Side-chain replacements in a minibinder designed against an MTTase N-terminal domain-containing protein

The target was an MTTase N-terminal domain-containing protein from Bacillota, possibly a single domain of it: MNNGYKVGLYTLGCKVSLYETEAIAERFAEVGYTVVPFDTPADVYVINTCTVTAESDAKSRKYIRRAIRNNPNAVVIVIGCYSQRSPEEVALIKGVSAVLGTQDKLSSVEIATRLLETRAEDCLVSAPPLDGA

The starting design was a helical minibinder of 69 residues: NEEDMSLEELIEALKEIIKEFEEKKGEYEEYKRLIRNLKIILEILSNKESGKMAMAALLIRMKAILKEN

Predicted starting complex, target first:
């Protein structure tokens, strides 16, 4: 099934983070998203951060800002170690829609879908409400 | 600080800042979407103990935005 939305995902760090990102991508695909390369226009970006050092944190911020530049109107969700350790730093990056901890990474799918459906309703002033969340 | 707040405290603080934003900025189109998004995220996360960190981050962001305007 296809819901007409695209999602780009990026992982900074290790094999464990890659497995997490693959699971998230699969869940997005299951609800109808088209998974696209991170450096292409998408409706949702998920950045899975894995940081041990200040240099890694700076790299995480660079990729978060790159997603925002790719589509300033996209839903941008940040997860992983950097967001878990320093959520306030990530929350203050202009354009980030949500910062999720390790235990909530699959909530990214519901949050992104609900936010996008609300935006679609705004553009279709006379349209009937969309089904589901 | 926000990271030390309980789940219930975070939910109440977010509800209060939403109300303040609606009172002060609710007529501006750019903030109507922000308020709506905040309510959606709060609804999704408020029944999850694991959502405290995400809600604390959201509260920090909302306070920063309100301070700028």
């Amino acid at each position: 099934m296809n819901n007409g939305y695209k999602v780009g995902l990026y992982t900074l760090g290790c094999k464990v983070s890659l497995y997490e990102t693959e699971a998230i991508a699969e869940r997005f695909a299951e609800v109808g998203y088209t998974v696209v390369p991170f450096d292409t226009p998408a409706d949702v970006y998920v950045i899975n951060t894995c940081t041990v050092t200040a240099e890694s944190d700076a790299k995480s911020r660079k990729y978060i800002r790159r997603a925002i530049r790719n589509n300033p109107n996209a839903v941008v969700i940040v997860i992983g170690c950097y967001s878990q350790r320093s959520p306030e730093e990530v929350a203050l990056i202009k354009g980030v829609s949500a910062v999720l901890g390790t235990q909530d990474k699959l909530s990214s799918v519901e949050i992104a879908t609900r936010l996008l459906e609300t935006r679609a309703e705004d553009c279709l002033v006379s349209a009937p409400p969309l089904d589901g969340a | 600080n926000e990271e030390d707040m309980s789940l219930e405290e975070l939910i109440e603080a977010l509800k209060e800042i939403i109300k303040e934003f609606e009172e002060k900025k609710g007529e501006y189109e750019e903030y109507k979407r922000l308020i709506r998004n905040l309510k959606i995220i709060l609804e999704i996360l408020s029944n999850k103990e694991s959502g405290k960190m995400a809600m604390a981050a959201l509260l920090i962001r909302m306070k920063a935005i309100l301070k700028e305007n």

The site comprised two helical stretches of the target, Ser83 to Leu92 and Ser107 to Asp122, with a short strand and a loop between them. Binder helix 2 lay against target Ile111 and Leu115, flanked by salt bridges to Arg114 and Asp122. Binder helix 3 ran from target Gln103 and Asp104 in the loop, over Val99 and Leu100 in the strand, to Pro87, Glu88 and Leu92. Throughout, residues numbered up to 69 are the binder's and higher numbers are the target's.

All structures and binding outcomes were computed predictions, not measurements. Each mutant was built from and compared with the best design so far, called the reference.

The Arg36Phe/Ala54Leu/Ile60Leu mutant showed poorer predicted binding than the starting design. Arg36 had rested on target Thr118 and paired with Asp122, Ala54 had touched Leu100, and Ile60 had met Glu88 and Leu92. Phenylalanine cannot form a salt bridge, which may have contributed, but the mutant could not be placed reliably on the target and no single cause was established.

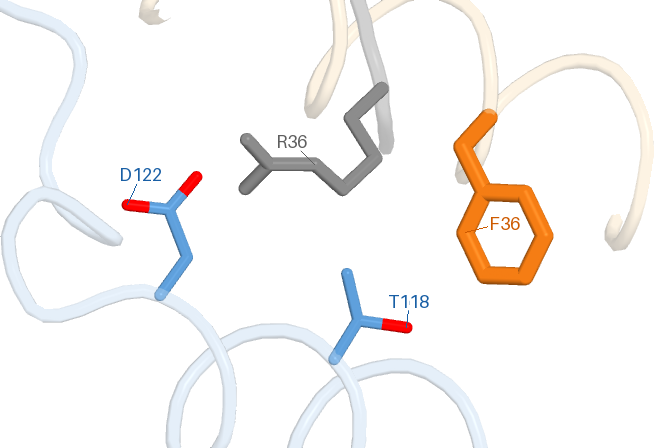
Arg36Phe beside target Thr118 and Asp122, with the old side chain in gray, the new one in orange and target residues in blue. In every panel, a dashed line is a polar contact in that particular model; the text goes by what most predictions agree on, which may be fewer bonds.

Lys32Arg/Leu45Met was predicted to bind more tightly than the starting design and became the reference. Position 32 made no stable target contact with either side chain. Leu45 had only grazed target Leu100, Ser107 and Ile111, whereas Met45 settled against Asp104, although binder Ala54 eased away from Leu100. The longer, flexible methionine plausibly reached a surface that branched leucine could not, but it was not tested separately.

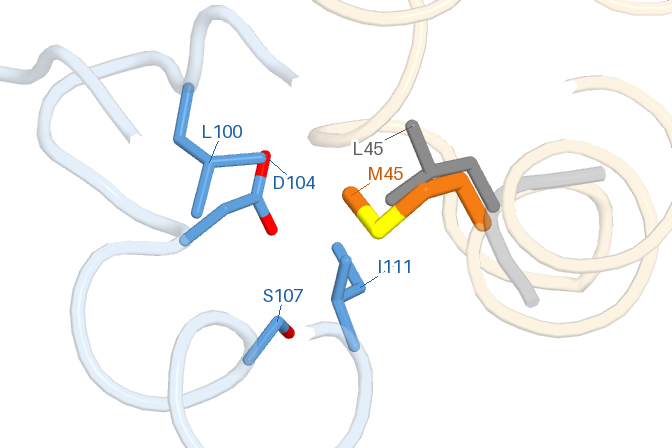
Leu45Met among target Leu100, Asp104, Ser107 and Ile111.

Leu38Arg/Ala54Thr/Ala64Gln, when placed in the reference, seemed highly unfavorable to predicted binding. Leu38 had made no lasting target contact, Ala54 had skimmed target Val99 and Leu100, and Ala64 had scarcely reached Leu92. No dependable complex emerged. One possibility was that arginine put a charge where the binder's own fold needed a nonpolar residue.

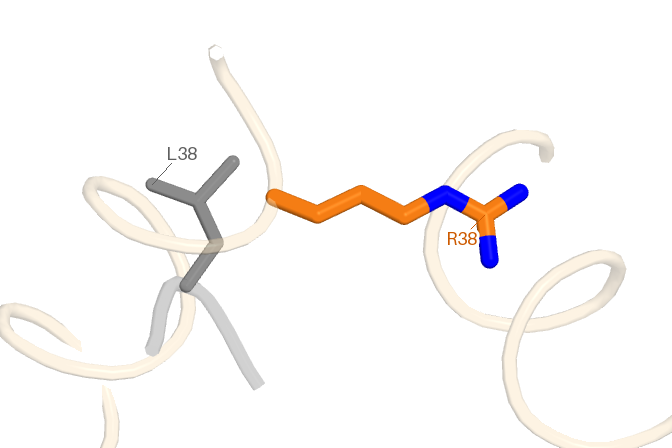
Leu38Arg superimposed on the earlier design's pose, with no target residue near enough to be drawn.

The Ile40Thr/Met53Val/Ala64Gln mutant showed better predicted binding, and all three replacements were carried forward. Thr40 kept the contacts with target Arg114 and Leu115 but gave up Thr118. Val53 retained Gln84, Pro87 and Gly101 while releasing Ser83, Val99 and Leu100. Gln64 extended to lie against Leu92, and binder Met45 gained a contact with Ser107. Smaller side chains were thus acceptable at 40 and 53, and the added reach at 64 may have helped, though the credit could not be divided.

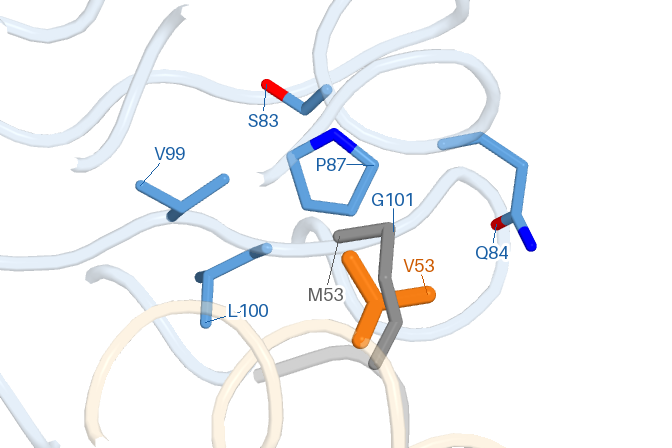
Met53Val with target Ser83, Gln84, Pro87, Val99, Leu100 and Gly101.

Asn37Phe/Lys48Ile was expected to bind far less tightly than the reference. Asn37 had leaned on target Leu115, while Lys48, in the loop before helix 3, had formed a salt bridge with Asp104 and a hydrogen bond with Ser107. The mutant's position on the target was uncertain, but isoleucine can make neither polar interaction, and phenylalanine may have been too bulky beside Leu115.

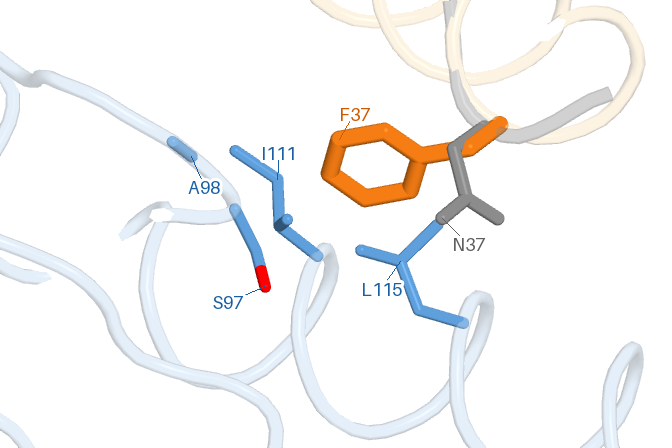
Asn37Phe superimposed on the earlier design's pose, with target Ser97, Ala98, Ile111 and Leu115.

Introducing Ile44Tyr/Ala54Phe/Arg61Leu appeared strongly unfavorable to computed binding. Ile44 had nestled against target Glu110, Ile111 and Arg114, Ala54 had sat at the strand, and Arg61 had donated a hydrogen bond to the backbone of Val96. A leucine side chain cannot supply that bond, and the aromatic rings might have crowded the interface. There was no trustworthy bound structure to distinguish these explanations.

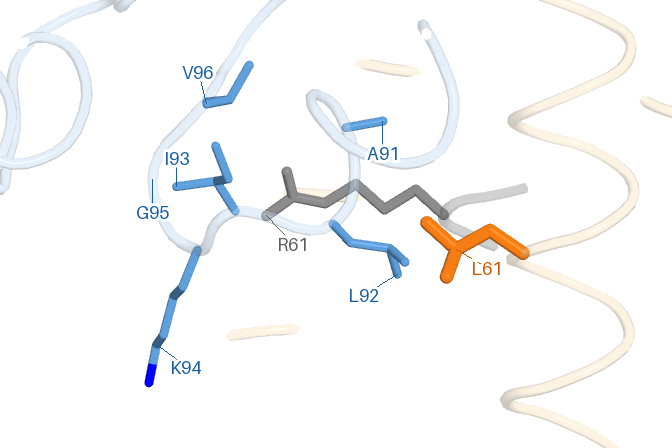
Arg61Leu beside the target segment from Ala91 to Val96.

The Glu16Arg/Ala56Arg mutant showed improved predicted binding and became the reference. Ala56 had made no persistent contact, but Arg56 lay against target Pro87 and formed a salt bridge with Glu88. Position 16, in helix 1, stayed out of contact. Elsewhere, binder Ile41 gained target Ala98, while Glu3 lost Pro87 and Met45 lost Ser107. The new charge pair was the likeliest source of the gain, although Arg56 was not examined alone.

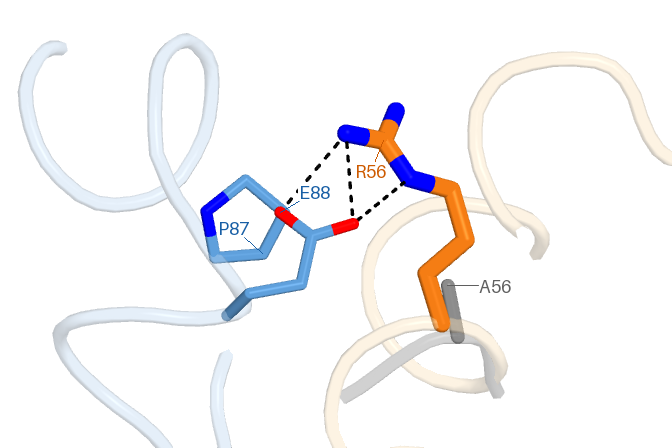
Ala56Arg with target Pro87 and Glu88.

Leu34Pro/Leu38Arg was predicted to bind much less tightly than the reference. Neither position engaged the target steadily before or after, yet binder Ile41 lost target Ala98, and Lys48 lost its bonds to Asp104 and Ser107. The effect was presumably indirect, perhaps through a change in the shape or seating of helix 2.

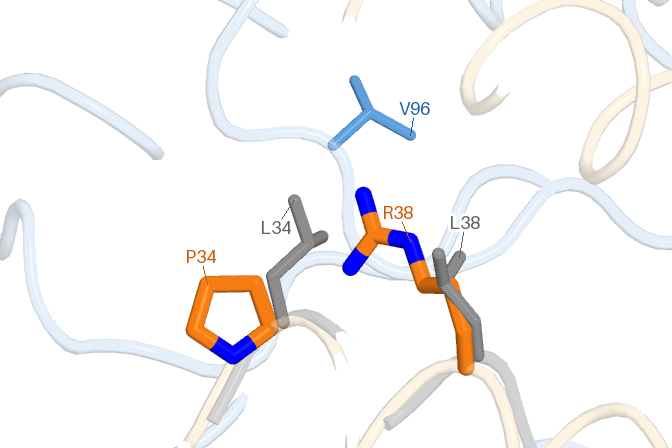
Leu38Arg and Leu34Pro with target Val96.

Ser50Arg/Ile60Ala, set into the reference, seemed unfavorable to modelled binding. Arg50 still touched target Gln103 but lacked serine's hydrogen bond to Asp104, and Ala60 kept Glu88 but no longer reached Leu92. Binder Lys48 also lost its bonds to Asp104 and Ser107. Added packing of Ile41 with target Ile111, Ile44 with Arg114 and Arg56 with Glu88 apparently did not compensate.

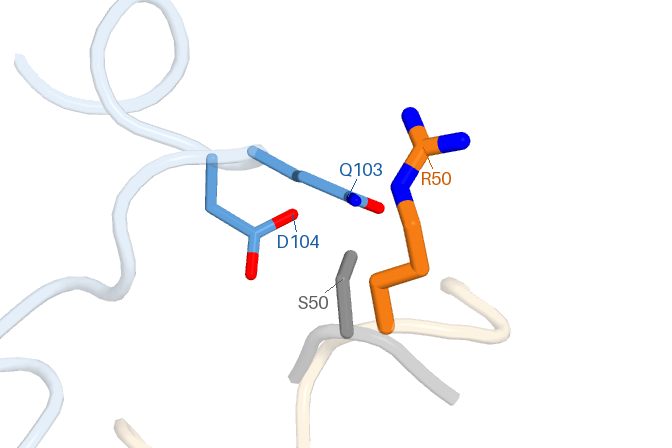
Ser50Arg with target Gln103 and Asp104.

The Glu29Pro/Leu34Pro/Leu38Arg mutant showed much poorer predicted binding. None of the original residues had held a steady contact with the target, and no reliable binding mode was found, so contacts offered no explanation. The result echoed those of the earlier mutants containing Arg38.

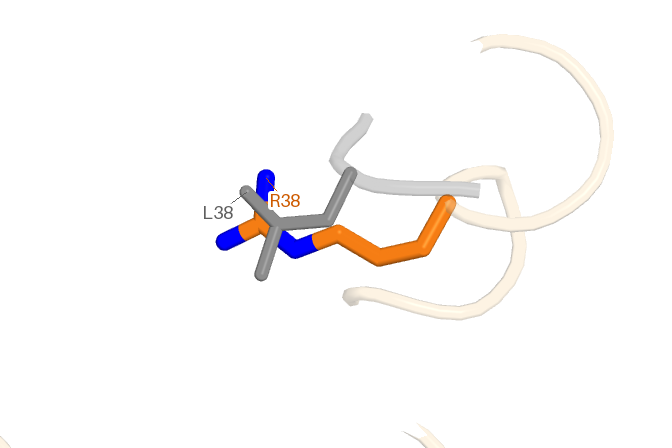
Leu38Arg overlaid on the earlier design's pose, with no target residue close enough to show.

Ser50Arg/Ala54Thr was computed to bind far more weakly than the reference. Arg50 exchanged the hydrogen bond with target Asp104 for one with the backbone of Gln103. Thr54 bonded to the backbone of Val99 and touched Leu100, and binder Ile44 gained Arg114. However, Lys48 again let go of Asp104 and Ser107, and Ile41 left Ala98. The new backbone bonds seemed a poor substitute for the original arrangement around Asp104.

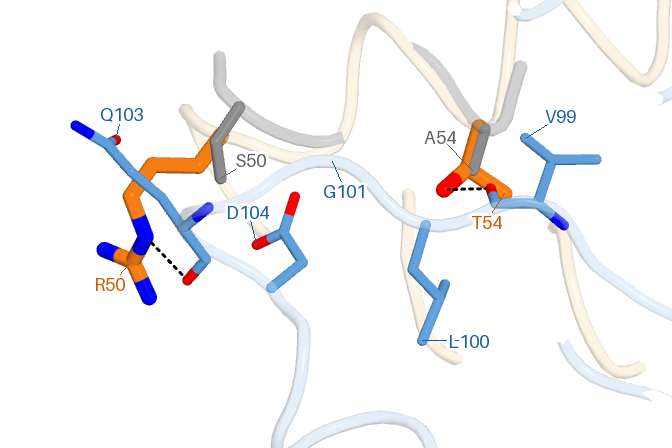
Ser50Arg and Ala54Thr with target Val99, Leu100, Gly101, Gln103 and Asp104.

In the reference background, Glu29Pro/Ser50Arg appeared very unfavorable to predicted binding. Position 29 remained out of contact, and Arg50 hydrogen-bonded to target Gln103 where serine had bonded to Asp104. Binder Lys48 lost both polar partners and Ile41 shifted from Ala98 to Leu115, while Leu34 gained Leu130 and Ile44 gained Arg114. The recurring pattern suggested that a long side chain at 50 disturbed the contacts with Asp104, despite its complementary charge.

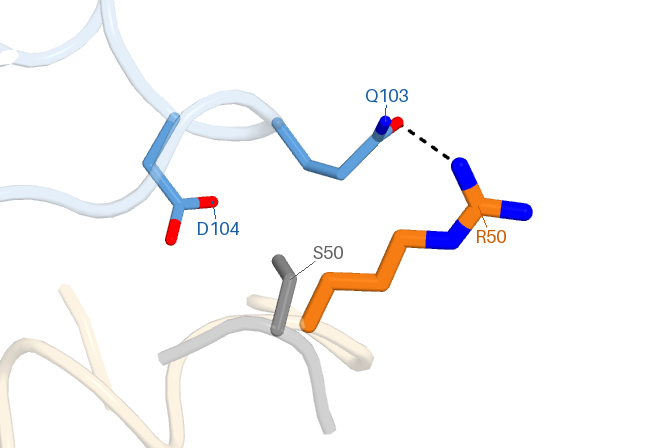
Ser50Arg beside target Gln103 and Asp104.

The Glu29Pro/Ala54Thr/Ile60Ala mutant showed essentially unchanged predicted binding and was not retained. Pro29 made no stable contact, Thr54 bonded to the backbone of target Val99, and Ala60 kept Glu88 while losing Leu92. Binder Ile44 and Arg56 gained packing with Arg114 and Glu88, respectively, and Lys48 lost its bonds to Asp104 and Ser107. Gains and losses may have balanced, so losing the Lys48 bonds did not invariably bring a penalty.

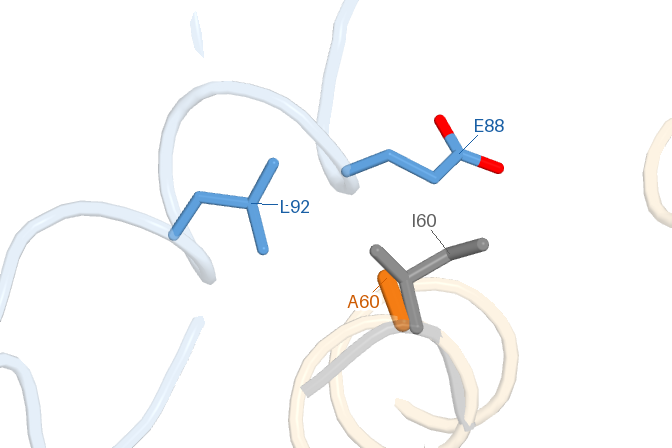
Ile60Ala with target Glu88 and Leu92.

Glu43Leu/Lys48Gln was expected to bind much less tightly than the reference. Glu43 had paired with target Arg114, and Lys48 had bonded to Asp104 and Ser107. The mutant could not be positioned with confidence. Removing both salt bridges at once was a plausible cause, since neither leucine nor glutamine carries a charge.

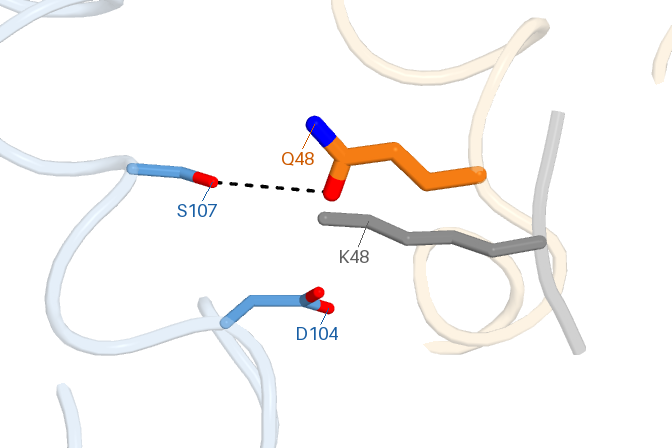
Lys48Gln with target Asp104 and Ser107.

Placing Glu43Ala/Ile44Phe/Ile60Val in the reference seemed highly detrimental to computed binding. Ala43 lost the salt bridge to target Arg114, whereas Phe44 covered Glu110, Ile111 and now Arg114, and Val60 preserved the contacts with Glu88 and Leu92. Binder Arg36 gained packing with Asp122, but Met45 lost Ile111 and Lys48 lost Ser107. The missing charge pair, displacement of neighbors by the ring, or both could have been responsible.

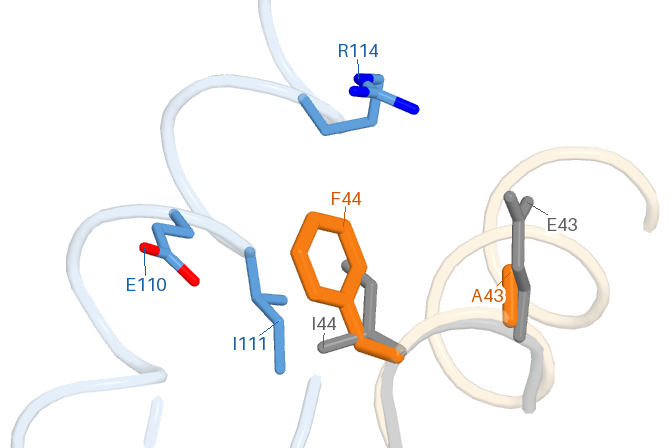
Ile44Phe and Glu43Ala with target Glu110, Ile111 and Arg114.

The Glu29Pro/Leu34Pro/Ile60Ala mutant showed better predicted binding and became the reference. Neither proline contacted the target steadily, and Ala60 kept only Glu88. Binder Ile44, Met45 and Arg56 gained packing with target Arg114, Ser107 and Glu88, respectively, and Lys48 kept its bonds. The small alanine may have made room for Arg56, which gained this packing whenever Ile60Ala was introduced. Proline usually disrupts helices, and the contacts did not explain its acceptance here. That acceptance did point to Arg38 as the likelier liability in the earlier Pro34 mutants.

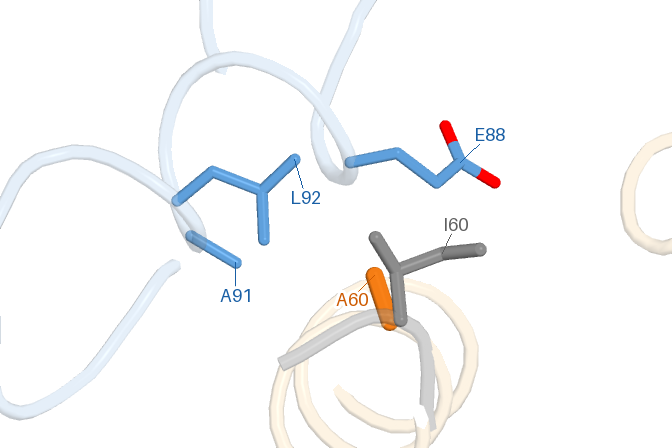
Ile60Ala with target Glu88, Ala91 and Leu92.

Asp4Asn/Lys24Arg/Ser50Arg was predicted to bind far less tightly than this reference. Positions 4 and 24 had no lasting target contact in either form. Arg50 again bonded to target Gln103 in place of Asp104, and binder Lys48 lost its salt bridge, although Arg61 gained a hydrogen bond to the backbone of Ala91. Every mutant carrying Ser50Arg had fared worse whatever accompanied it, which implicated that replacement.

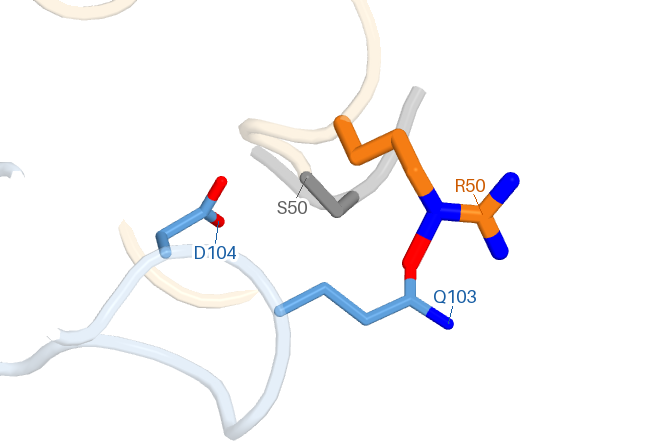
Ser50Arg next to target Gln103 and Asp104.

The best design overall carried Glu16Arg/Glu29Pro/Lys32Arg/Leu34Pro/Ile40Thr/Leu45Met/Met53Val/Ala56Arg/Ile60Ala/Ala64Gln. It had a confidently modelled interface and was predicted to bind far better than the starting design.

Its sequence was: NEEDMSLEELIEALKRIIKEFEEKKGEYPEYRRPIRNLKTILEIMSNKESGKVAMRALLARMKQILKEN

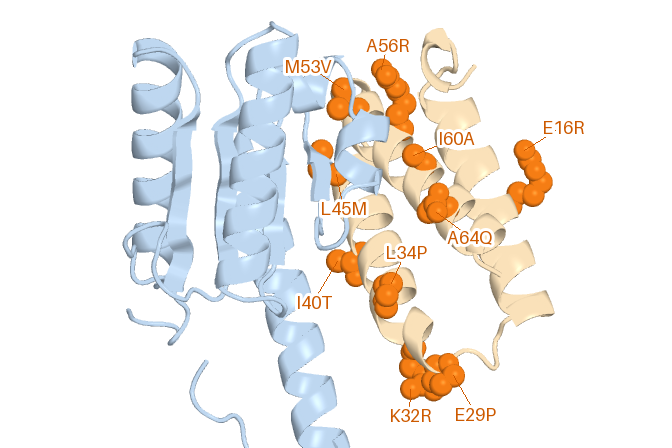
The whole final complex, with the target in pale blue, the binder in pale orange and side chains that differ from the start as orange spheres.

Overall, the predictions favored moderately sized side chains at the center of the interface and complementary charges around it. On binder helix 2, Asn37, Thr40, Ile41 and Ile44 covered the target surface around Ile111 and Leu115, and flexible Met45 spanned Leu100, Asp104, Ser107 and Ile111. On helix 3, compact Val53, Ala57 and Ala60 suited the region around target Pro87, Glu88 and Val99, with the longer Gln64 reaching Leu92. The favored charges were arginines at 33 and 36 for target Asp122, glutamate at 43 for Arg114, lysine at 48 for Asp104 and arginine at 56 for Glu88. Asp104 was also best served by a small hydrogen-bonding serine at binder position 50.

The predictions argued most consistently against arginine at binder positions 38 and 50. They also disfavored mutants that removed the charge at 36, 43 or 48, or added bulky nonpolar or aromatic side chains at 37, 44 or 54, although these preferences were all inferred from replacements made in combination.